User: The target is arsenate reductase from Campylobacterales.

Target sequence: MKVYGIKNCDSVRKAVRFLRDRNIDFEMVDFKVNPVGCDTIERWLRQIPVEALFNSRGTSYRRLGLKKLDLDDDQKREWLCRENMLIKRPVIECDDGDIVVGYDEELYKDLFNGQCDT

Starting nanobody, numbered sequentially: QVQLQESGGGLVQAGGSLRLSCAASGRTSSTSAMGWFRQAPGKEREFVTAIFLRRGRTNYADSVKGRFTISRDNAKNTAYLQMNSLKPEDTAVYYCAGGRGNAVEFEPAYKYWGQGTQVTVSS

Here is the predicted structure of the unmutated complex.
């Protein structure tokens, strides 16, 4: 299991706490240290719509002025590759490649019964 | 691997009711959600409803909300779709799907698919 995000992000901290409290092993992948490229973004977008991955409520979206650009889906995909801070956090990736985006405690209770794989 | 089998399709008059079942077998622990999709002739397959199996949280497409109810029986590894107040536009092949993750309205999120069951609503 990999947890993608920013270590200092509140939702990432909550997700990490949830996993640790249940003794679920994971690797933390911090976007600021190990950014993801377009091949990773496209792999994720085969499973989820771009709106589920694209953070239009965060500081980076506002700072970059992206609302004025009225981005379509292809433009949002390109921006996610170039600006990982636009990715909704965390992204949980199971060993079989299945992903879960964001932190929601009730959702995590539905999805994680010790691990992703079985 | 998970195998899914739909049942309960058929012909019903508008305003009537029908109940679909989806029985899962195999390694069912590899699915956290079960969903229903439908495909009318000449249209793309569309999301109808999904249920998270562990705690029973549900999602519904706007077009069926208030008329359709998804449920599950974890002891039988079976999901159910109760369809009430049926309309001719509900006519489609209904597919059961199983998967993991939270994008339950997004068809590619589902790894396992049934063969489909025909539902026909006559006016």
């Amino acid at each position: 299991m990999k947890v993608y995000g920013i270590k200092n992000c509140d939702s990432v901290r909550k997700a990490v706490r949830f996993l640790r409290d249940r003794n679920i092993d994971f690797e933390m992948v911090d976007f600021k240290v190990n950014p993801v490229g377009c091949d990773t973004i496209e792999r994720w977008l085969r499973q989820i719509p771009v709106e589920a991955l694209f953070n239009s409520r965060g500081t980076s979206y506002r700072r970059l002025g992206l609302k004025k650009l009225d981005l379509d889906d292809d433009q949002k995909r390109e921006w996610l590759c170039r600006e990982n801070m636009l990715i909704k956090r965390p992204v949980i990736e199971c060993d079989d490649g299945d992903i879960v985006v964001g932190y929601d405690e009730e959702l995590y209770k539905d999805l994680f019964n010790g691990q992703c794989d079985t | 691997q998970v195998q899914l089998q739909e049942s309960g399709g058929g012909l019903v008059q508008a305003g009537g009711s029908l109940r679909l079942s989806c029985a899962a077998s195999g390694r069912t622990s590899s699915t956290s959600a079960m969903g229903w999709f439908r495909q009318a002739p000449g249209k793309e397959r569309e999301f109808v409803t999904a249920i998270f199996l562990r705690r029973g949280r549900t999602n519904y497409a706007d077009s069926v909300k208030g008329r359709f109810t998804i449920s599950r029986d974890n002891a039988k590894n079976t999901a159910y779709l109760q369809m009430n107040s049926l309309k001719p536009e509900d006519t489609a092949v209904y597919y059961c799907a199983g998967g993991r993750g939270n994008a339950v309205e997004f068809e590619p999120a589902y790894k396992y698919w049934g063969q489909g069951t025909q539902v026909t609503v006559s006016s």

Model: All structures and binding changes here come from computational prediction, with nothing measured at the bench.

User: What does R100Y do in the nanobody's CDR3?

Model: The predicted effect is strongly positive. The arginine forms salt bridges with target D96 and D98 and a hydrogen bond to the backbone of C116. The tyrosine instead packs against target C94 and D98 and hydrogen-bonds to the backbone of L111. Despite the nearby acids, this spot seems to favor a ring that combines packing with a polar tip. This variant becomes the incumbent.

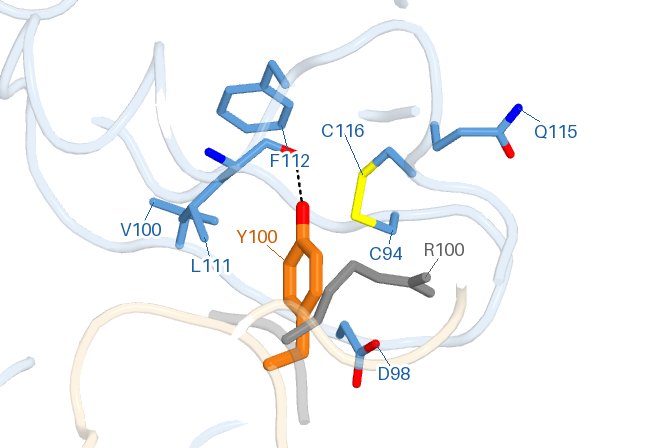
R100Y near target C94, D98 and L111, with the old side chain gray, the new one orange and target residues blue. Only one of the repeated predictions is pictured each time, with dashes for its possible hydrogen bonds; the description keeps to bonds found in a majority of the models.

User: What about Y100V?

Model: It has a large negative predicted effect. Valine still touches target D98, but loses C94 and the hydrogen bond to L111. It is probably too short to fill the space, and it has no hydroxyl. Binder N102 gains contacts with the target strand at V100 and V101, which do not compensate. Y100 stays.

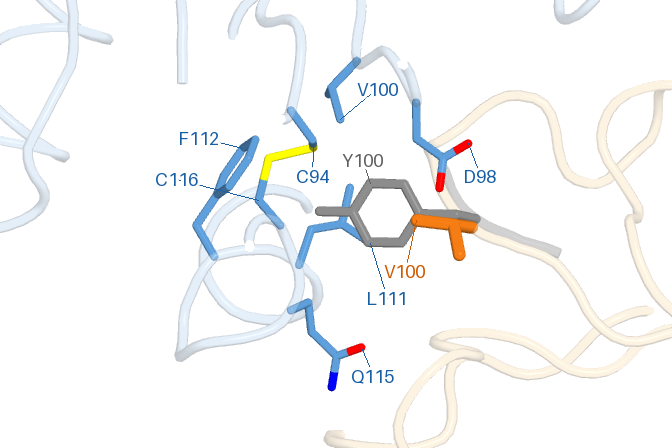
Y100V beside target C94, D98 and L111.

User: How does S32R/F52W/R55E fare, across CDR1 and CDR2?

Model: The predicted effect is strongly negative, and the variant is dropped. It cannot be placed reliably on the target, so there are no new contacts to read. In the incumbent, S32 grazes target L111, F52 rests on L107, D110 and L111, and R55 pairs with E106 and D110. A glutamate could repel those acids, and the larger side chains could crowd the helix, but the causes cannot be separated.

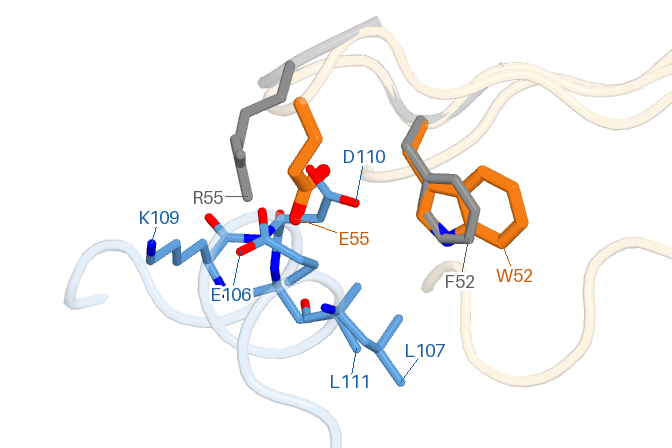
R55E and F52W laid onto the earlier design's pose, near target E106, L107, D110 and L111.

User: And S29K/F52L, in the same loops?

Model: This pair is negative in the prediction, so the incumbent stands. Binder position 29 only brushes the target's tail, at T118 before and D117 after. L52 keeps target D110 but loses L107 and L111, and binder R55 loses its hydrogen bond to the backbone of E106. Reduced coverage of the helix is a plausible cause, though F52L is not tested alone.

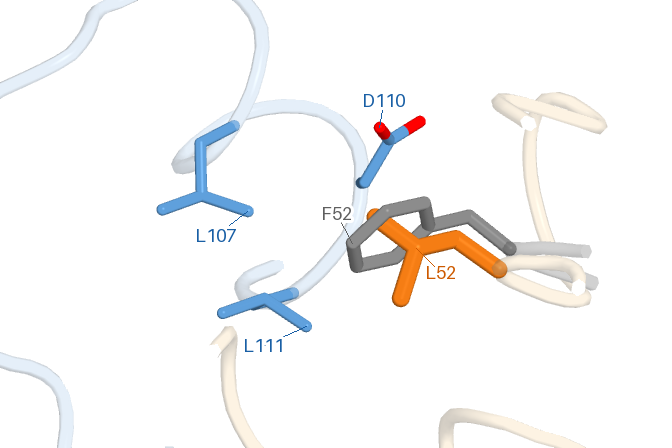
F52L beside target L107, D110 and L111.

User: What happens with S30K/R55S/A103Y, one change in each CDR?

Model: The predicted effect is positive, and all three carry forward. S30 hardly reaches target D98, whereas K30 forms salt bridges with D96 and D98 and hydrogen-bonds to the backbone of Q115 and C116. S55 gives up the arginine's salt bridges but hydrogen-bonds to target D110, and removes a positive charge from beside K109. Y103 extends the alanine's contact with target I48 to P49 and A52. Each could help, and this variant alone cannot divide the credit.

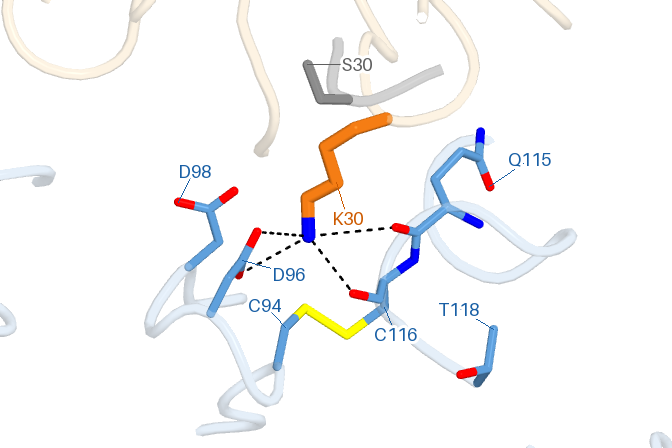
S30K near target D96, D98, Q115 and C116.

User: What does F52Y/Y103T do?

Model: The predicted effect is roughly neutral, and the incumbent is kept. Y52 lies against target L107 and D110 just as phenylalanine does. T103 holds on to target I48 and P49 but misses A52. Unless the changes offset each other, this suggests room for a hydroxyl at binder position 52 and no strict need for a ring at 103.

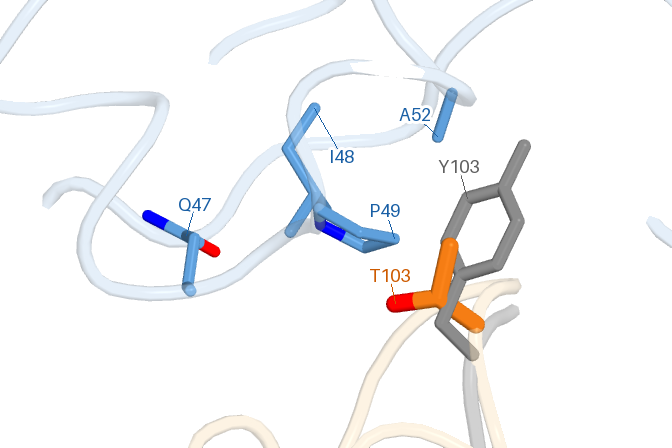
Y103T beside target I48, P49 and A52.

User: How about K30S/F106V, in CDR1 and CDR3?

Model: A large negative effect is predicted, and neither is adopted. Serine has no lasting contact where lysine engages target D96, D98 and the tail. F106 covers target Q47, I48 and P49, while valine only skims Q47. Binder Y100 and Y103 also lose some packing. Both shortened side chains give up contacts, so both may contribute.

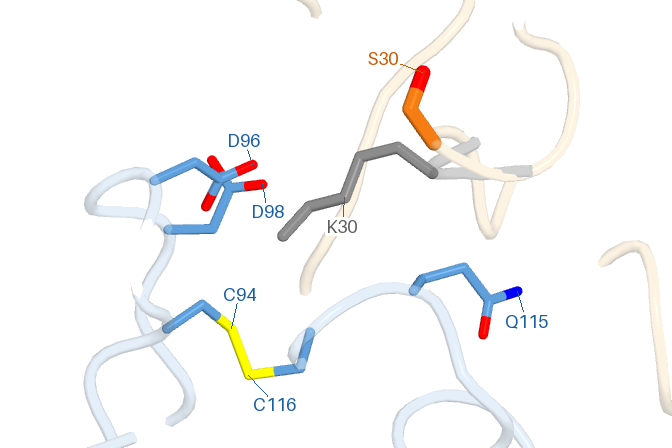
K30S near target D96, D98, Q115 and C116.

User: What does K30Q do by itself?

Model: Its predicted effect is negative. Glutamine is fairly long and can donate hydrogen bonds, yet it keeps none of the lysine's contacts steadily, and binder Y100 loses its packing on target V100 and C116. This single change shows that K30 matters, probably because its charge draws it to target D96 and D98. The lysine stays.

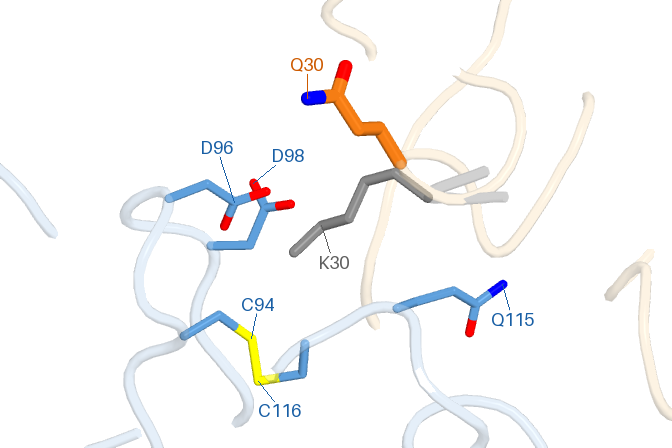
K30Q near target D96, D98, Q115 and C116.

User: And S55Y/N102S, in CDR2 and CDR3?

Model: The prediction is for a negative effect, leaving the incumbent in place. Y55 packs on target K109 and D110 and keeps the backbone hydrogen bond to D110, but loses the serine's side-chain bond. S102 touches target L107, as asparagine does. Farther away, binder Y100 loses some packing and binder K111 loses its salt bridge to target D96. The contacts do not single out either change.

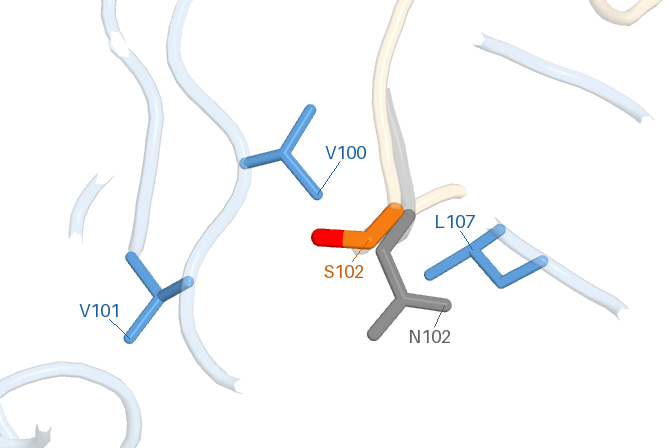
N102S near target V100, V101 and L107.

User: What is the effect of Y100S?

Model: It is predicted to be strongly negative. In the incumbent, the tyrosine sits among target C94, D98, V100, L111, Q115 and C116. Serine makes only a hydrogen bond to D98, and binder K30 loses its hold on that same aspartate. A hydroxyl without the ring's reach and surface appears insufficient, so Y100 remains.

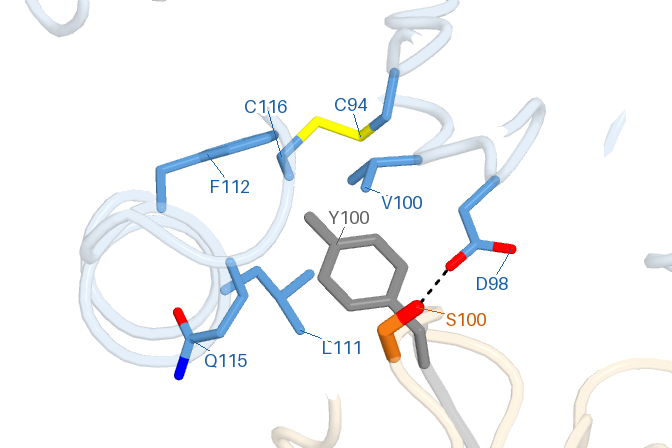
Y100S among target C94, D98, V100, L111 and C116.

User: How does G101S/N102T/Y103W fare, all in CDR3?

Model: The predicted effect is negative, and the variant is set aside. Binder position 101 barely meets target L111 either way. T102 adds target L111 to its contact with L107, and W103 reaches target V100 and V101 as well as I48, P49 and A52. Binder K30 trades packing on target D98 for C116. These contacts do not explain the decline, a reminder that touching more need not mean fitting better.

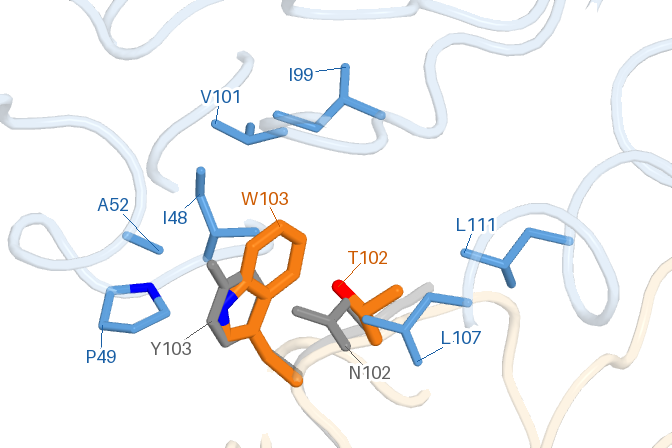
Y103W and N102T near target I48, P49, V101, L107 and L111.

User: What about F52L/Y103P/P108L?

Model: Here the predicted effect is large and negative, so the incumbent holds. No dependable binding arrangement emerges. The changes remove the rings that lie on target L107 and D110 and on I48, P49 and A52, along with a proline that lightly touches R46 and Q47. Moving a proline within CDR3 could also reshape the loop, but that is conjecture.

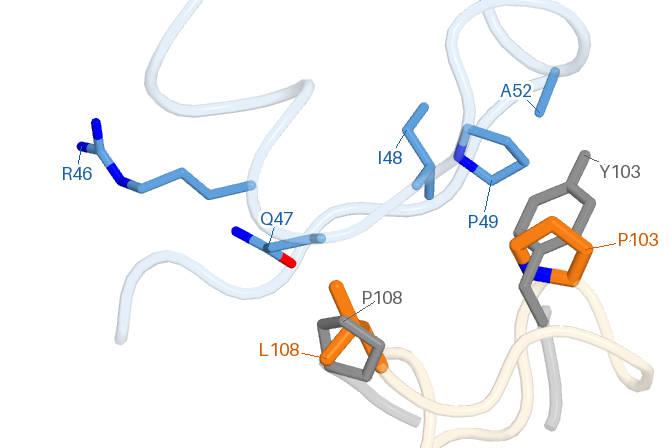
Y103P and P108L near target R46, Q47, I48, P49 and A52.

User: And R54I/Y100R, in CDR2 and CDR3?

Model: The pair has a strongly negative predicted effect and is not kept. I54 packs on target D110 and N113 but lacks the arginine's hydrogen bond to the backbone of K109. R100 regains salt bridges to target D96 and D98 while giving up C94, V100 and L111. Binder K30 loses D98, perhaps because the two positive side chains compete. This agrees with the earlier preference for tyrosine, although R54I may add to the cost.

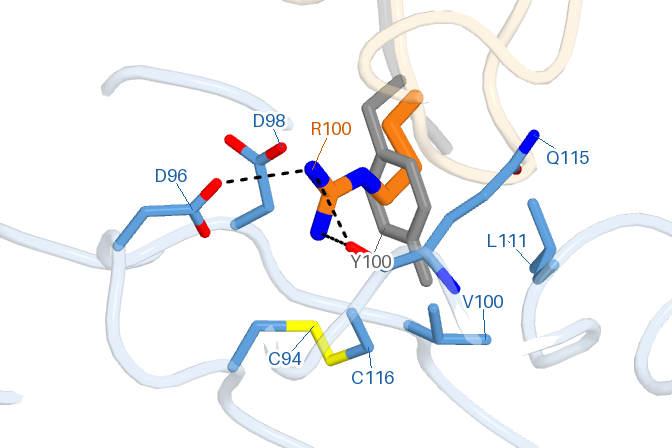
Y100R near target C94, D96, D98, L111 and C116.

User: What does G99R/N102Q do in CDR3?

Model: The predicted effect is positive, making this variant the incumbent. G99 has no stable contact, and R99 only grazes target Q47. While N102 touches just target L107, the longer Q102 also packs on V100 and V101 and hydrogen-bonds to the backbone of V101. Binder A109 gains target Q47, though binder K111 loses D96. The glutamine's reach is an appealing explanation, but the arginine could act through loop shape, and neither is tested alone.

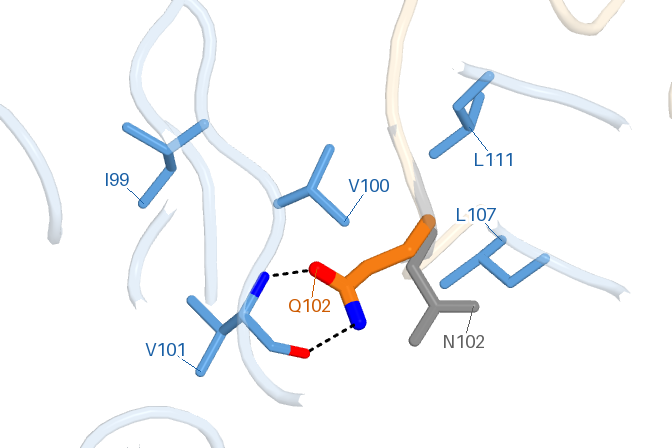
N102Q beside target V100, V101 and L107.

User: How about S29F/S32N/P108G, in CDR1 and CDR3?

Model: Their predicted effect is strongly negative, and the incumbent is retained. F29 loses the serine's faint contact with the target's tail, N32 packs more closely on target L111, and G108 skims R46 as proline does. Binder K30, F52 and R54 lose contacts with target Q115, D110 and K109, respectively. Changes at the edge may be unsettling the main interface, but the cause is unclear.

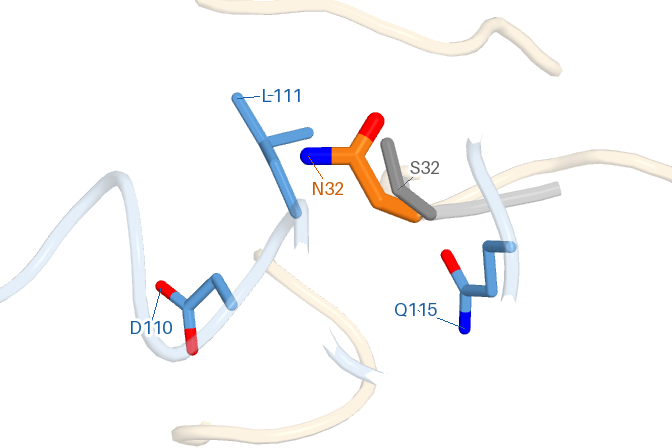
S32N near target D110, L111 and Q115.

User: Which design is best overall, and what does this target want?

Model: The best is S30K/R55S/G99R/R100Y/N102Q/A103Y. Its predicted effect relative to the start is strongly positive, and its interface is modelled with confidence.

Final sequence: QVQLQESGGGLVQAGGSLRLSCAASGRTSKTSAMGWFRQAPGKEREFVTAIFLRSGRTNYADSVKGRFTISRDNAKNTAYLQMNSLKPEDTAVYYCAGRYGQYVEFEPAYKYWGQGTQVTVSS

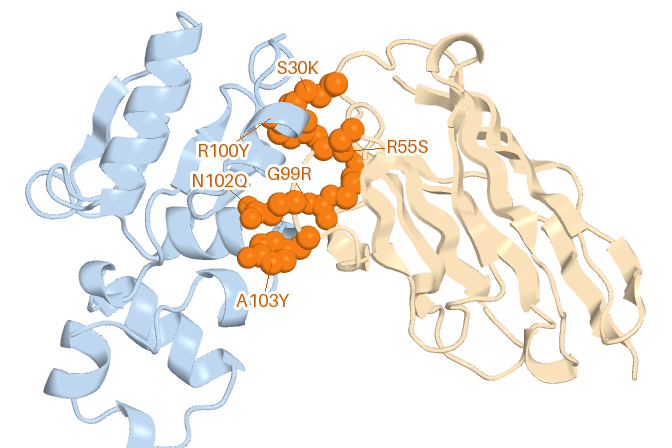
The final complex, with the target pale blue, the binder pale orange and side chains that differ from the start as orange spheres.

The predictions most clearly favor two binder residues: Y100, packed among target C94, D98 and L111 with a hydrogen bond to the L111 backbone, and a positively charged K30 facing target D96 and D98.

The other preferences rest on combined changes and are less certain. Along the target helix from L107 to D110, the predictions favor phenylalanine or tyrosine at binder position 52, arginine at 54 and a small hydrogen-bonding serine at 55. Glutamine at binder 102, accompanied by R99, reaches the backbone of target V101. The target patch from Q47 to A52 suits binder F106 and tyrosine, or possibly threonine, at 103.

The predictions argue against short side chains or arginine at binder position 100, and against losing the charge at 30. Variants with leucine or tryptophan at 52, or without P108, also fare worse, though always alongside other changes. Extra bulk and extra salt bridges are no guarantee of better predicted binding.